Target, an anti-sigma factor antagonist from Polymorphospora rubra (possibly a single domain of it): MTFSTFNDLASLDALTLTWVTVGDGRVVLSVTGEVDIATSGELDRTLANVLHRPSVHRIEVDLAGLRFLDASGILALLRGSDRARRRGCQLLLTNVTPGVRRVLQITGASSVLGLGDGR

Starting binder, a nanobody of 125 residues: QVQLVESGGGSVQAGGSLRLSCVASGDISSIAGLGWFRQAPGKEREGVAALRTSSGSTYYADSVKGRFTVSLDNAKNTVYLQMNSLKPEDTALYYCAAAEFYFGGLLLERLVDYWGQGTQVTVSA

Predicted starting complex, target first:
Amino acid sequence: MTFSTFNDLASLDALTLTWVTVGDGRVVLSVTGEVDIATSGELDRTLANVLHRPSVHRIEVDLAGLRFLDASGILALLRGSDRARRRGCQLLLTNVTPGVRRVLQITGASSVLGLGDGR
Amino acid sequence: QVQLVESGGGSVQAGGSLRLSCVASGDISSIAGLGWFRQAPGKEREGVAALRTSSGSTYYADSVKGRFTVSLDNAKNTVYLQMNSLKPEDTALYYCAAAEFYFGGLLLERLVDYWGQGTQVTVSA
Repeated sequence: MTFSTFNDLASLDALTLTWVTVGDGRVVLSVTGEVDIATSGELDRTLANVLHRPSVHRIEVDLAGLRFLDASGILALLRGSDRARRRGCQLLLTNVTPGVRRVLQITGASSVLGLGDGR
Repeated sequence: QVQLVESGGGSVQAGGSLRLSCVASGDISSIAGLGWFRQAPGKEREGVAALRTSSGSTYYADSVKGRFTVSLDNAKNTVYLQMNSLKPEDTALYYCAAAEFYFGGLLLERLVDYWGQGTQVTVSA
């Protein structure tokens, strides 16, 4: 018998961040799980740490695993984007689901984060 | 794919109580938000209550705060809406809703991925 259940607090890491250098100063940061007030600081610190590396000029933030985002998470992404811009580094979002895209559009963050209306 | 089946609707006099149930089946491990919407005759569908599956946090429309409680029994894959102190203006078709991506607060209708068929609640004066 196969049972699928909703996730619960005891069985989940709320946020998992991993990154790899993929060559030519490019980093892929994978975001899995939920970004809220309790976890957004971890995202902010991770983005700052990656951007502190002198050889990095492009960060691709992979959102394929993102299941929850609130205003604090949007702010962490916006801060990361601003930090990247000030260091001459590109921050791009990849694997942006339709739900995440709609939220970023509704909140006015999509153009700042490089999504635009064009895809 | 996710299926949602509501039950528990009916008729009740003002001041009464009802408990709605929504049984979920299918690939539900990906669901981040669960909730209830309602649509009264001649009105737009509105969010009533929502629950974040990972934290159990709950959110309510102002019109139902203190009277309605949303809860999840994960062992039964069932989300409930306990409705107390019912008023005639609570008369509506109530829908269970599920979303794979959840932006906190009440569920945004545009982000709902799966809907139930609806169950009628009628509150007479």

The site spans the target's N-terminal segment around F6, the acidic residues E34 and D36, the loop from L66 to D70, and helical residues including I74 and G99 to T107. The nanobody initially surrounds target F6 with CDR1, CDR2 and framework residues, while CDR3 lies along the loop and helices. Numbering is sequential along each chain, not by an antibody scheme.

All structures and binding effects here are computed from modelled interfaces, not measured. Each variant is compared with the template, the best design so far, and every swap is in the binder.

What does D27Y+S55W do in CDR1 and CDR2?

Prediction: Binding is essentially unchanged, and the template stays. Binder D27 only brushes target S4, and tyrosine finds no lasting partner there. Position 55 goes from no steady contact to grazing target E34 and D36. Both rings seem to sit too far out to add useful packing.

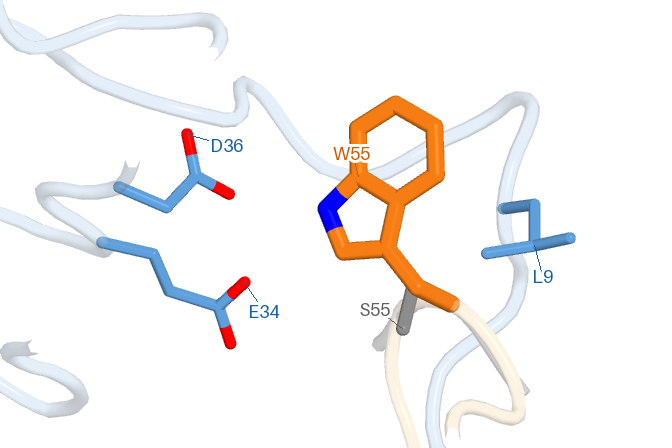
S55W near target L9, E34 and D36, with the old side chain gray, the new one orange and target residues blue. Here and below, any dashes link polar atoms that lie close in one sampled model; some don't hold up in repeat predictions, and the text doesn't count them.

How does R52Q in CDR2 fare?

Prediction: The variant underperforms in silico and is dropped. Binder R52 forms salt bridges with target E34 and D36 and rests against D36 and F68. With glutamine, the complex cannot be modelled reliably. A shorter, neutral side chain cannot make those ion pairs, which likely explains the loss.

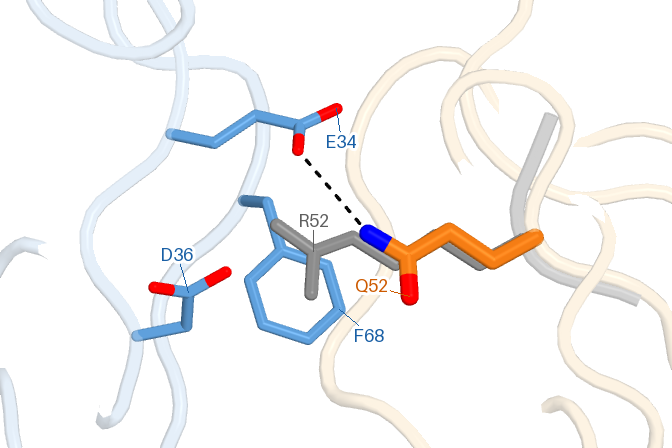
R52Q with target E34, D36 and F68.

What follows from T53S+L111M, in CDR2 and CDR3?

Prediction: The modelled interaction gets weaker, so neither swap is kept. Binder T53 packs against target F6, and binder L111 against target G99 and R102. The variant has no dependable pose. Serine lacks a methyl group and methionine is more flexible than leucine, so either could loosen the fit.

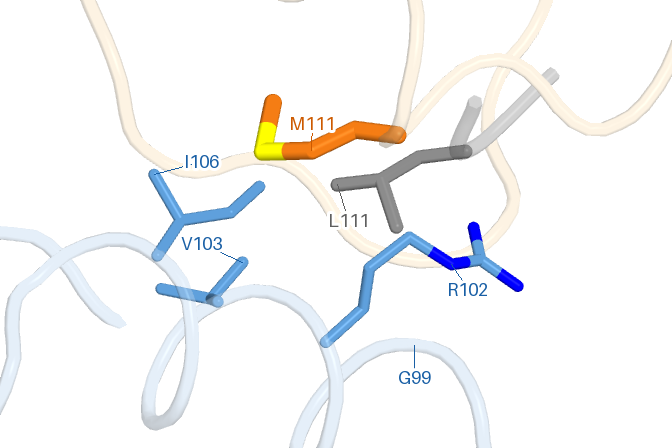
L111M with target G99, R102, V103 and I106.

And I31V+F103L, which shrinks hydrophobic residues in CDR1 and CDR3?

Prediction: The effect is negative, and the template stands. Binder I31 touches target F6, while binder F103 covers target L69, D70, I74 and V103. The variant's placement is uncertain. Smaller side chains may leave these surfaces underfilled, although the blame cannot be divided.

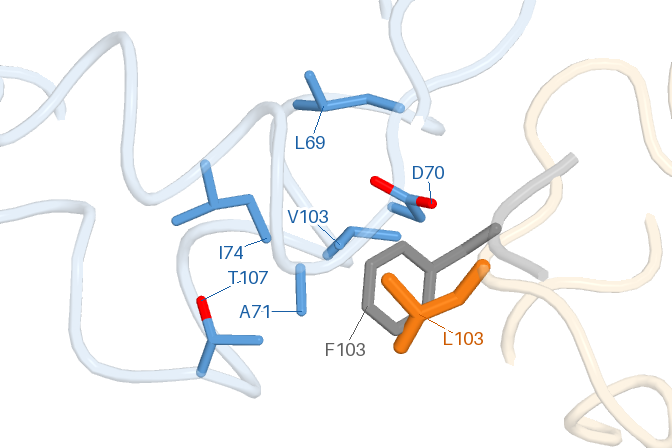
F103L with target L69, D70, A71, I74, V103 and T107.

What happens with I28A+E100G, again in CDR1 and CDR3?

Prediction: Binding is reduced, and the pair is set aside. Binder I28 lies across target S4, T5 and F6, with a backbone hydrogen bond to S4; binder E100 just grazes target R67. No trustworthy pose emerges. Alanine removes most of the packing surface, and glycine may make CDR3 floppier.

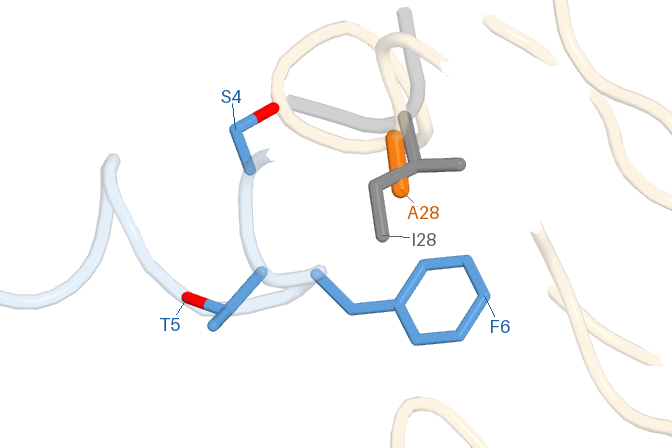
I28A with target S4, T5 and F6.

How does S54H+G104S, in CDR2 and CDR3, compare?

Prediction: It outperforms the template in silico and replaces it. Binder S54 had hydrogen bonds to target E34 and the L9 backbone; histidine trades them for packing on target A14 and E34. Binder G104 only skimmed target F68 and L69, whereas serine bonds backbone to backbone with L69 and touches D70. Framework N77 also settles against target T5 and F6. Either swap could account for the gain.

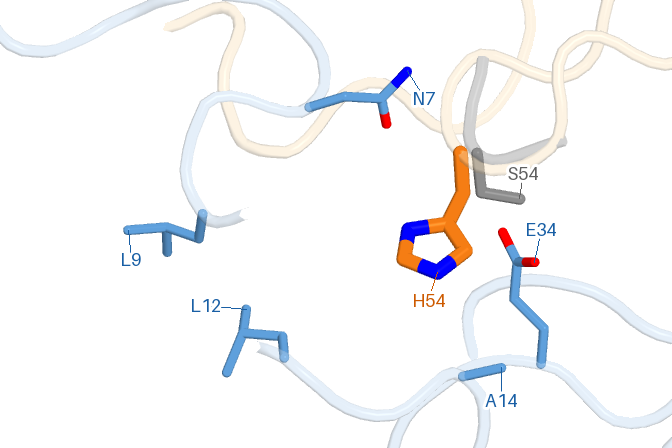
S54H with target N7, L9, L12, A14 and E34.

What does the charge reversal R110E do in CDR3?

Prediction: The modelled interaction gets stronger, and E110 joins the template. Binder R110 sat against target R102, placing positive charges together. Glutamate forms a salt bridge with it instead. Replacing repulsion with attraction is the probable cause, even though binder N74 loses its packing on target F6 and binder L111 on target R102.

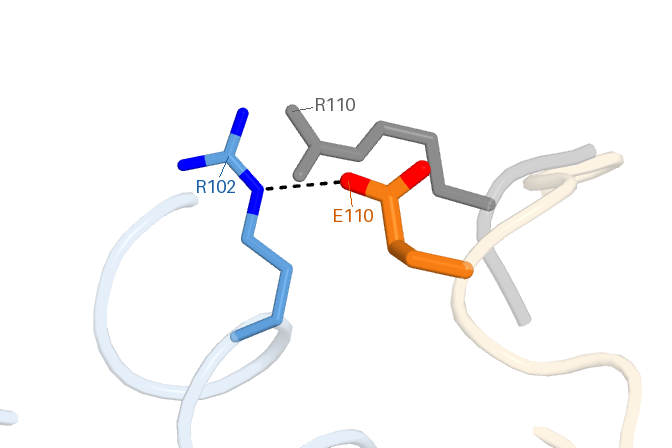
R110E with target R102.

What comes of tyrosines in CDR1 and CDR2, I28Y+R52Y?

Prediction: The change is computed to be strongly unfavorable and is discarded. The variant cannot be placed with confidence. Tyrosine may fit poorly where binder I28 packed on target S4, T5 and F6, and it lacks the charge with which binder R52 paired with target E34 and D36.

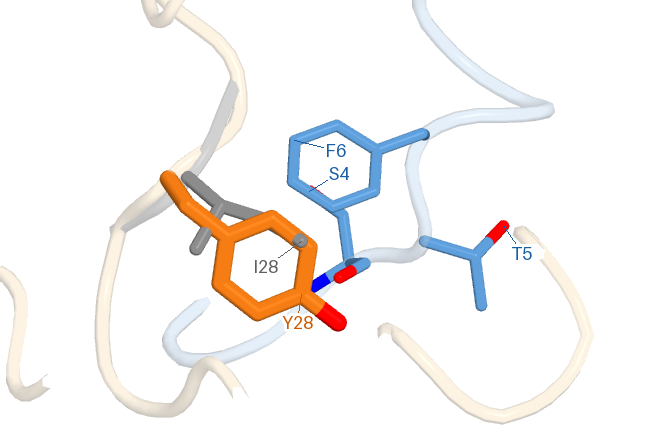
I28Y with target S4, T5 and F6, the variant overlaid on the earlier design's pose.

How does F103L+L108E fare within CDR3?

Prediction: Binding is greatly reduced, leaving the template as it is. There is no reliable pose to inspect. Leucine again replaces the binder ring that covers target L69, D70, I74 and V103. Glutamate introduces charge where binder L108 lightly touched hydrophobic target I106. Both may contribute.

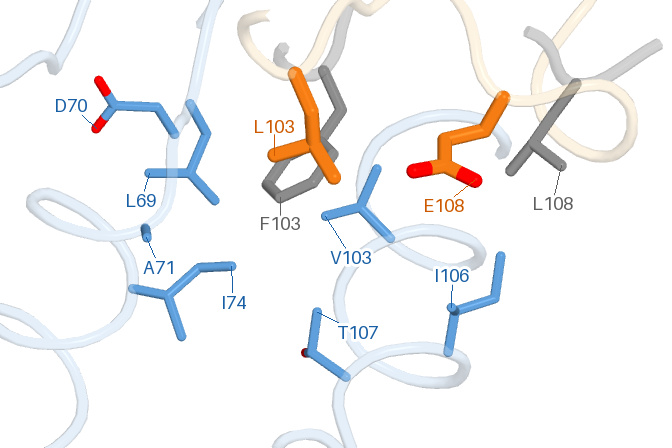
F103L+L108E with target L69, D70, A71, I74, V103, I106 and T107.

What about R52N+Y102W, in CDR2 and CDR3?

Prediction: The effect is sharply negative, and neither swap carries forward. Binder N52 still touches target F68, but the salt bridges to E34 and D36 are gone. Binder W102 keeps tyrosine's backbone bonds to target R67 and L69 and its packing on F68. The pose shifts, moving binder A24 from target F6 to F3, and binder I28 toward target M1 and T2. The lost charge is a likely factor, though tryptophan's bulk may matter too.

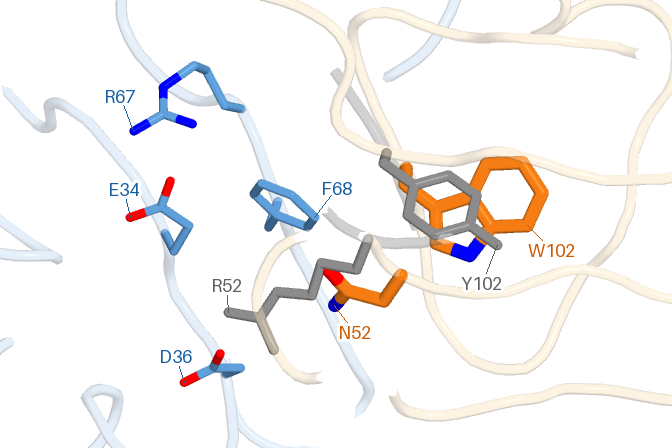
R52N+Y102W with target E34, D36, R67 and F68.

What does L34Y+L111G do in CDR1 and CDR3?

Prediction: This variant underperforms in silico and is not retained. Binder L34 packed on target F6, but tyrosine makes no steady contact. Binder L111 packed on target G99 and V103, while glycine only skims G99. The nanobody shifts, and its A24 also leaves target F6. Hydrophobic packing appears to suffer in both places.

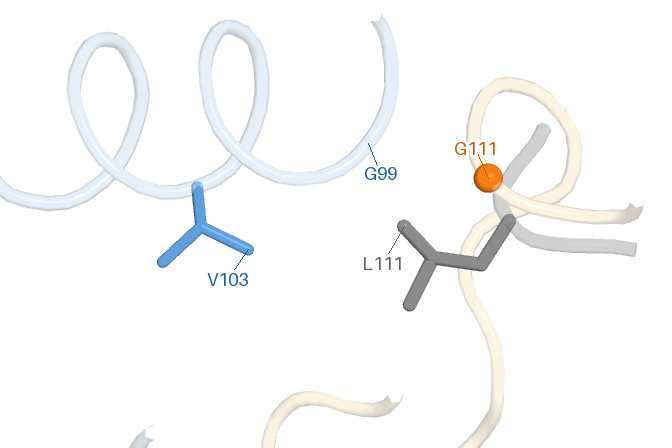
L111G with target G99 and V103.

How does I31M alone fare in CDR1?

Prediction: The modelled interaction weakens, so isoleucine stays. Methionine fails to hold binder I31's contact with target F6, and binder N74 loses a hydrogen bond to target N7. Hydrophobicity alone seems insufficient here; isoleucine's particular size and branching probably matter.

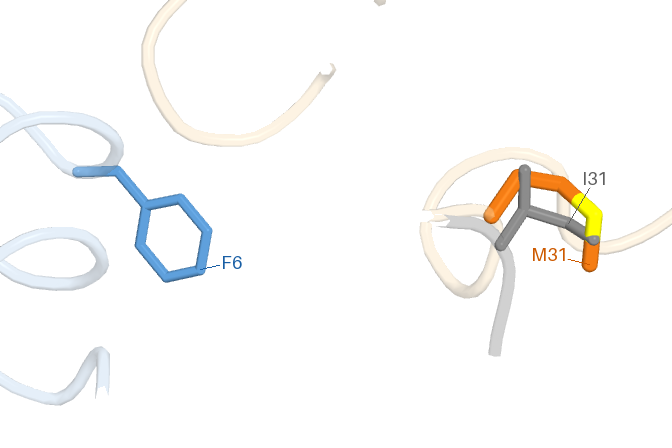
I31M with target F6.

What happens with Y102V in CDR3?

Prediction: Binding is greatly improved, and this becomes the template. Valine keeps tyrosine's backbone bonds to target R67 and L69 and still packs on F68. Elsewhere, binder H54 gains packing on target A10 and L12 and a hydrogen bond to the L12 backbone, while binder S104 leaves target F68. The local contacts do not explain the gain. Perhaps a compact residue that favors an extended backbone lets the nanobody seat better.

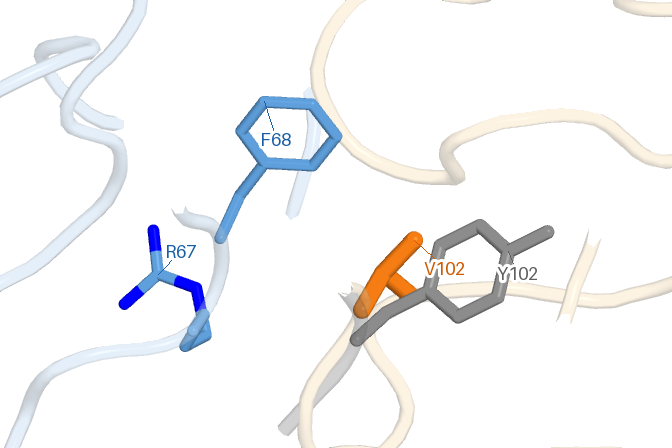
Y102V with target R67 and F68.

And F103W+L111I, also in CDR3?

Prediction: The pair is computed to be favorable and enters the template. Binder W103 touches the same target residues that phenylalanine does by this stage: L69, D70, I74, V103 and T107. Its larger ring may cover them more fully. Binder I111 keeps leucine's contact with target G99 and adds R102. Neither swap can be credited alone.

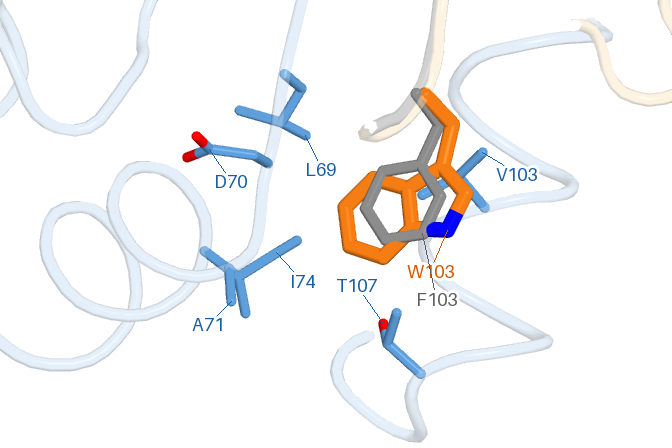
F103W with target L69, D70, A71, I74, V103 and T107.

What follows from I28S+R52K, in CDR1 and CDR2?

Prediction: The effect is negative, and the template holds. Lysine preserves binder R52's salt bridges to target E34 and D36 and its contact with F68. Serine loses binder I28's packing on target F3, T5 and F6, and framework N77 lets go of target S4 and T5. The contacts point toward position 28, but lysine is never tested alone.

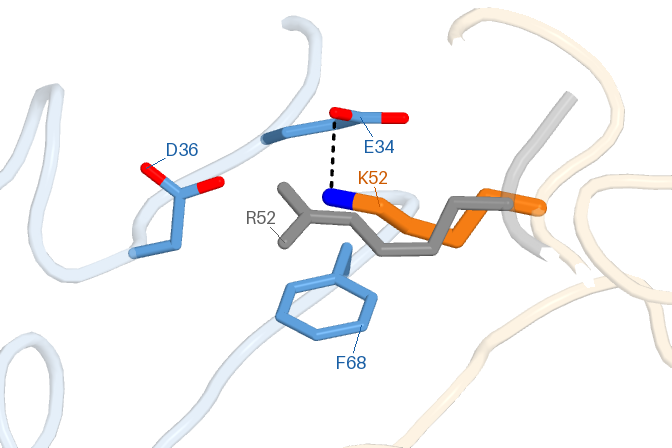
R52K with target E34, D36 and F68.

How does L108F fare in CDR3?

Prediction: The modelled interaction gets much weaker, and leucine remains. Binder L108 lightly touches target V103 and I106. Phenylalanine packs on target R102 instead, while binder I111 loses that contact. The ring may disturb the loop's fit, though these small changes do not fully explain so large a drop.

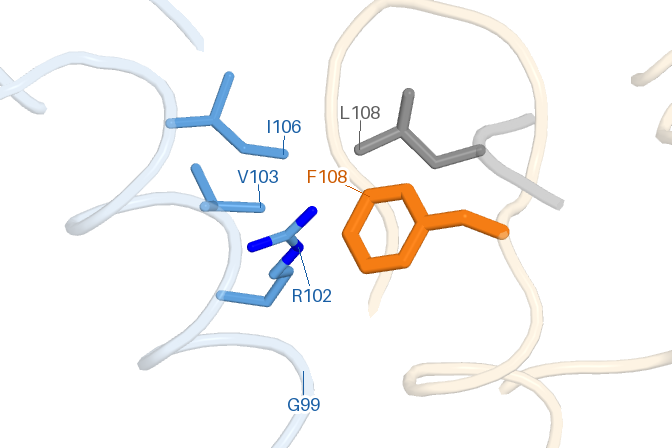
L108F with target G99, R102, V103 and I106.

What does S29P+I31Y do within CDR1?

Prediction: It underperforms by a wide margin in silico and is dropped. Binder S29 packed on target F3 and made a backbone hydrogen bond to target R67; proline has no steady contact. Binder Y31 still touches target F6 but lacks isoleucine's backbone bond to R67. Binder I28 and T53 both leave target F6, suggesting that proline's rigidity or tyrosine's bulk reshapes the loop.

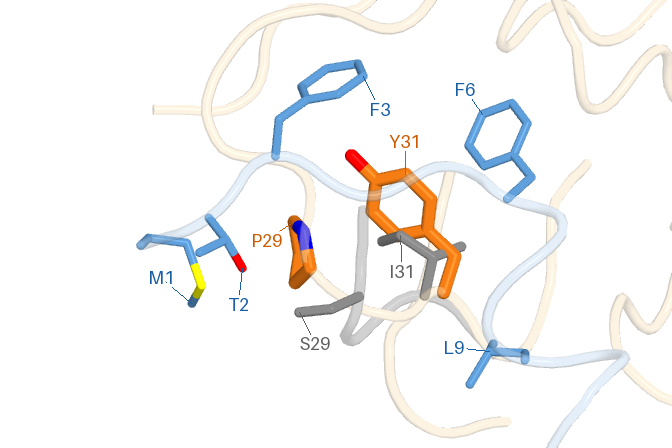
S29P+I31Y with target M1, T2, F3, F6 and L9.

The best design overall carries S54H+Y102V+F103W+G104S+R110E+L111I. It far outperforms the starting nanobody in silico, with a confidently modelled interface.

Its sequence is: QVQLVESGGGSVQAGGSLRLSCVASGDISSIAGLGWFRQAPGKEREGVAALRTHSGSTYYADSVKGRFTVSLDNAKNTVYLQMNSLKPEDTALYYCAAAEFVWSGLLLEEIVDYWGQGTQVTVSA

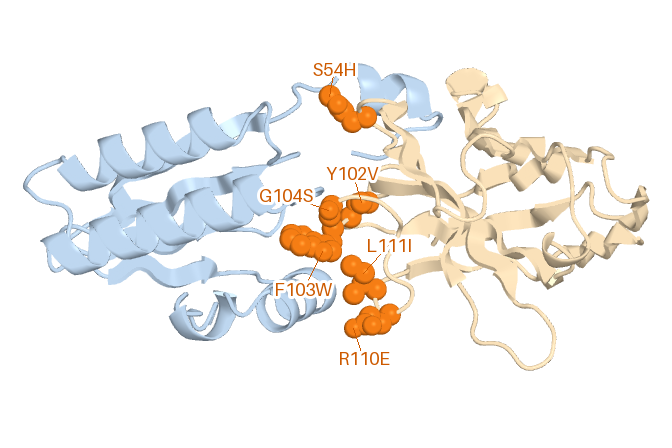
The whole final complex, with the target pale blue, the binder pale orange and side chains that differ from the start as orange spheres.

The predictions favor a binder that encloses target F6, using A24, I28, I31, L34, T53, L72, N74 and N77. Isoleucine is preferred at binder positions 28 and 31, as every variant replacing either is predicted to bind less well. In CDR2, they favor positive charge facing target E34 and D36, best supported by R52, with H54 reaching target A10, L12 and A14.

In CDR3, binder F101 spans the target's L66 to L69 loop and the helix beginning at G99. Beside it, the predictions favor compact V102 and small S104 making backbone bonds to that loop, and a large aromatic at binder position 103 over target L69, I74 and V103. They also favor acidic E110 opposite target R102, and branched aliphatic residues at binder positions 108 and 111.

They argue against a neutral residue at binder position 52, positive charge at 110, and a ring at 108. With less certainty, because the swaps come in pairs, they also discourage shrinking binder position 103 or putting tyrosine or proline at the CDR1 positions tested around target F6.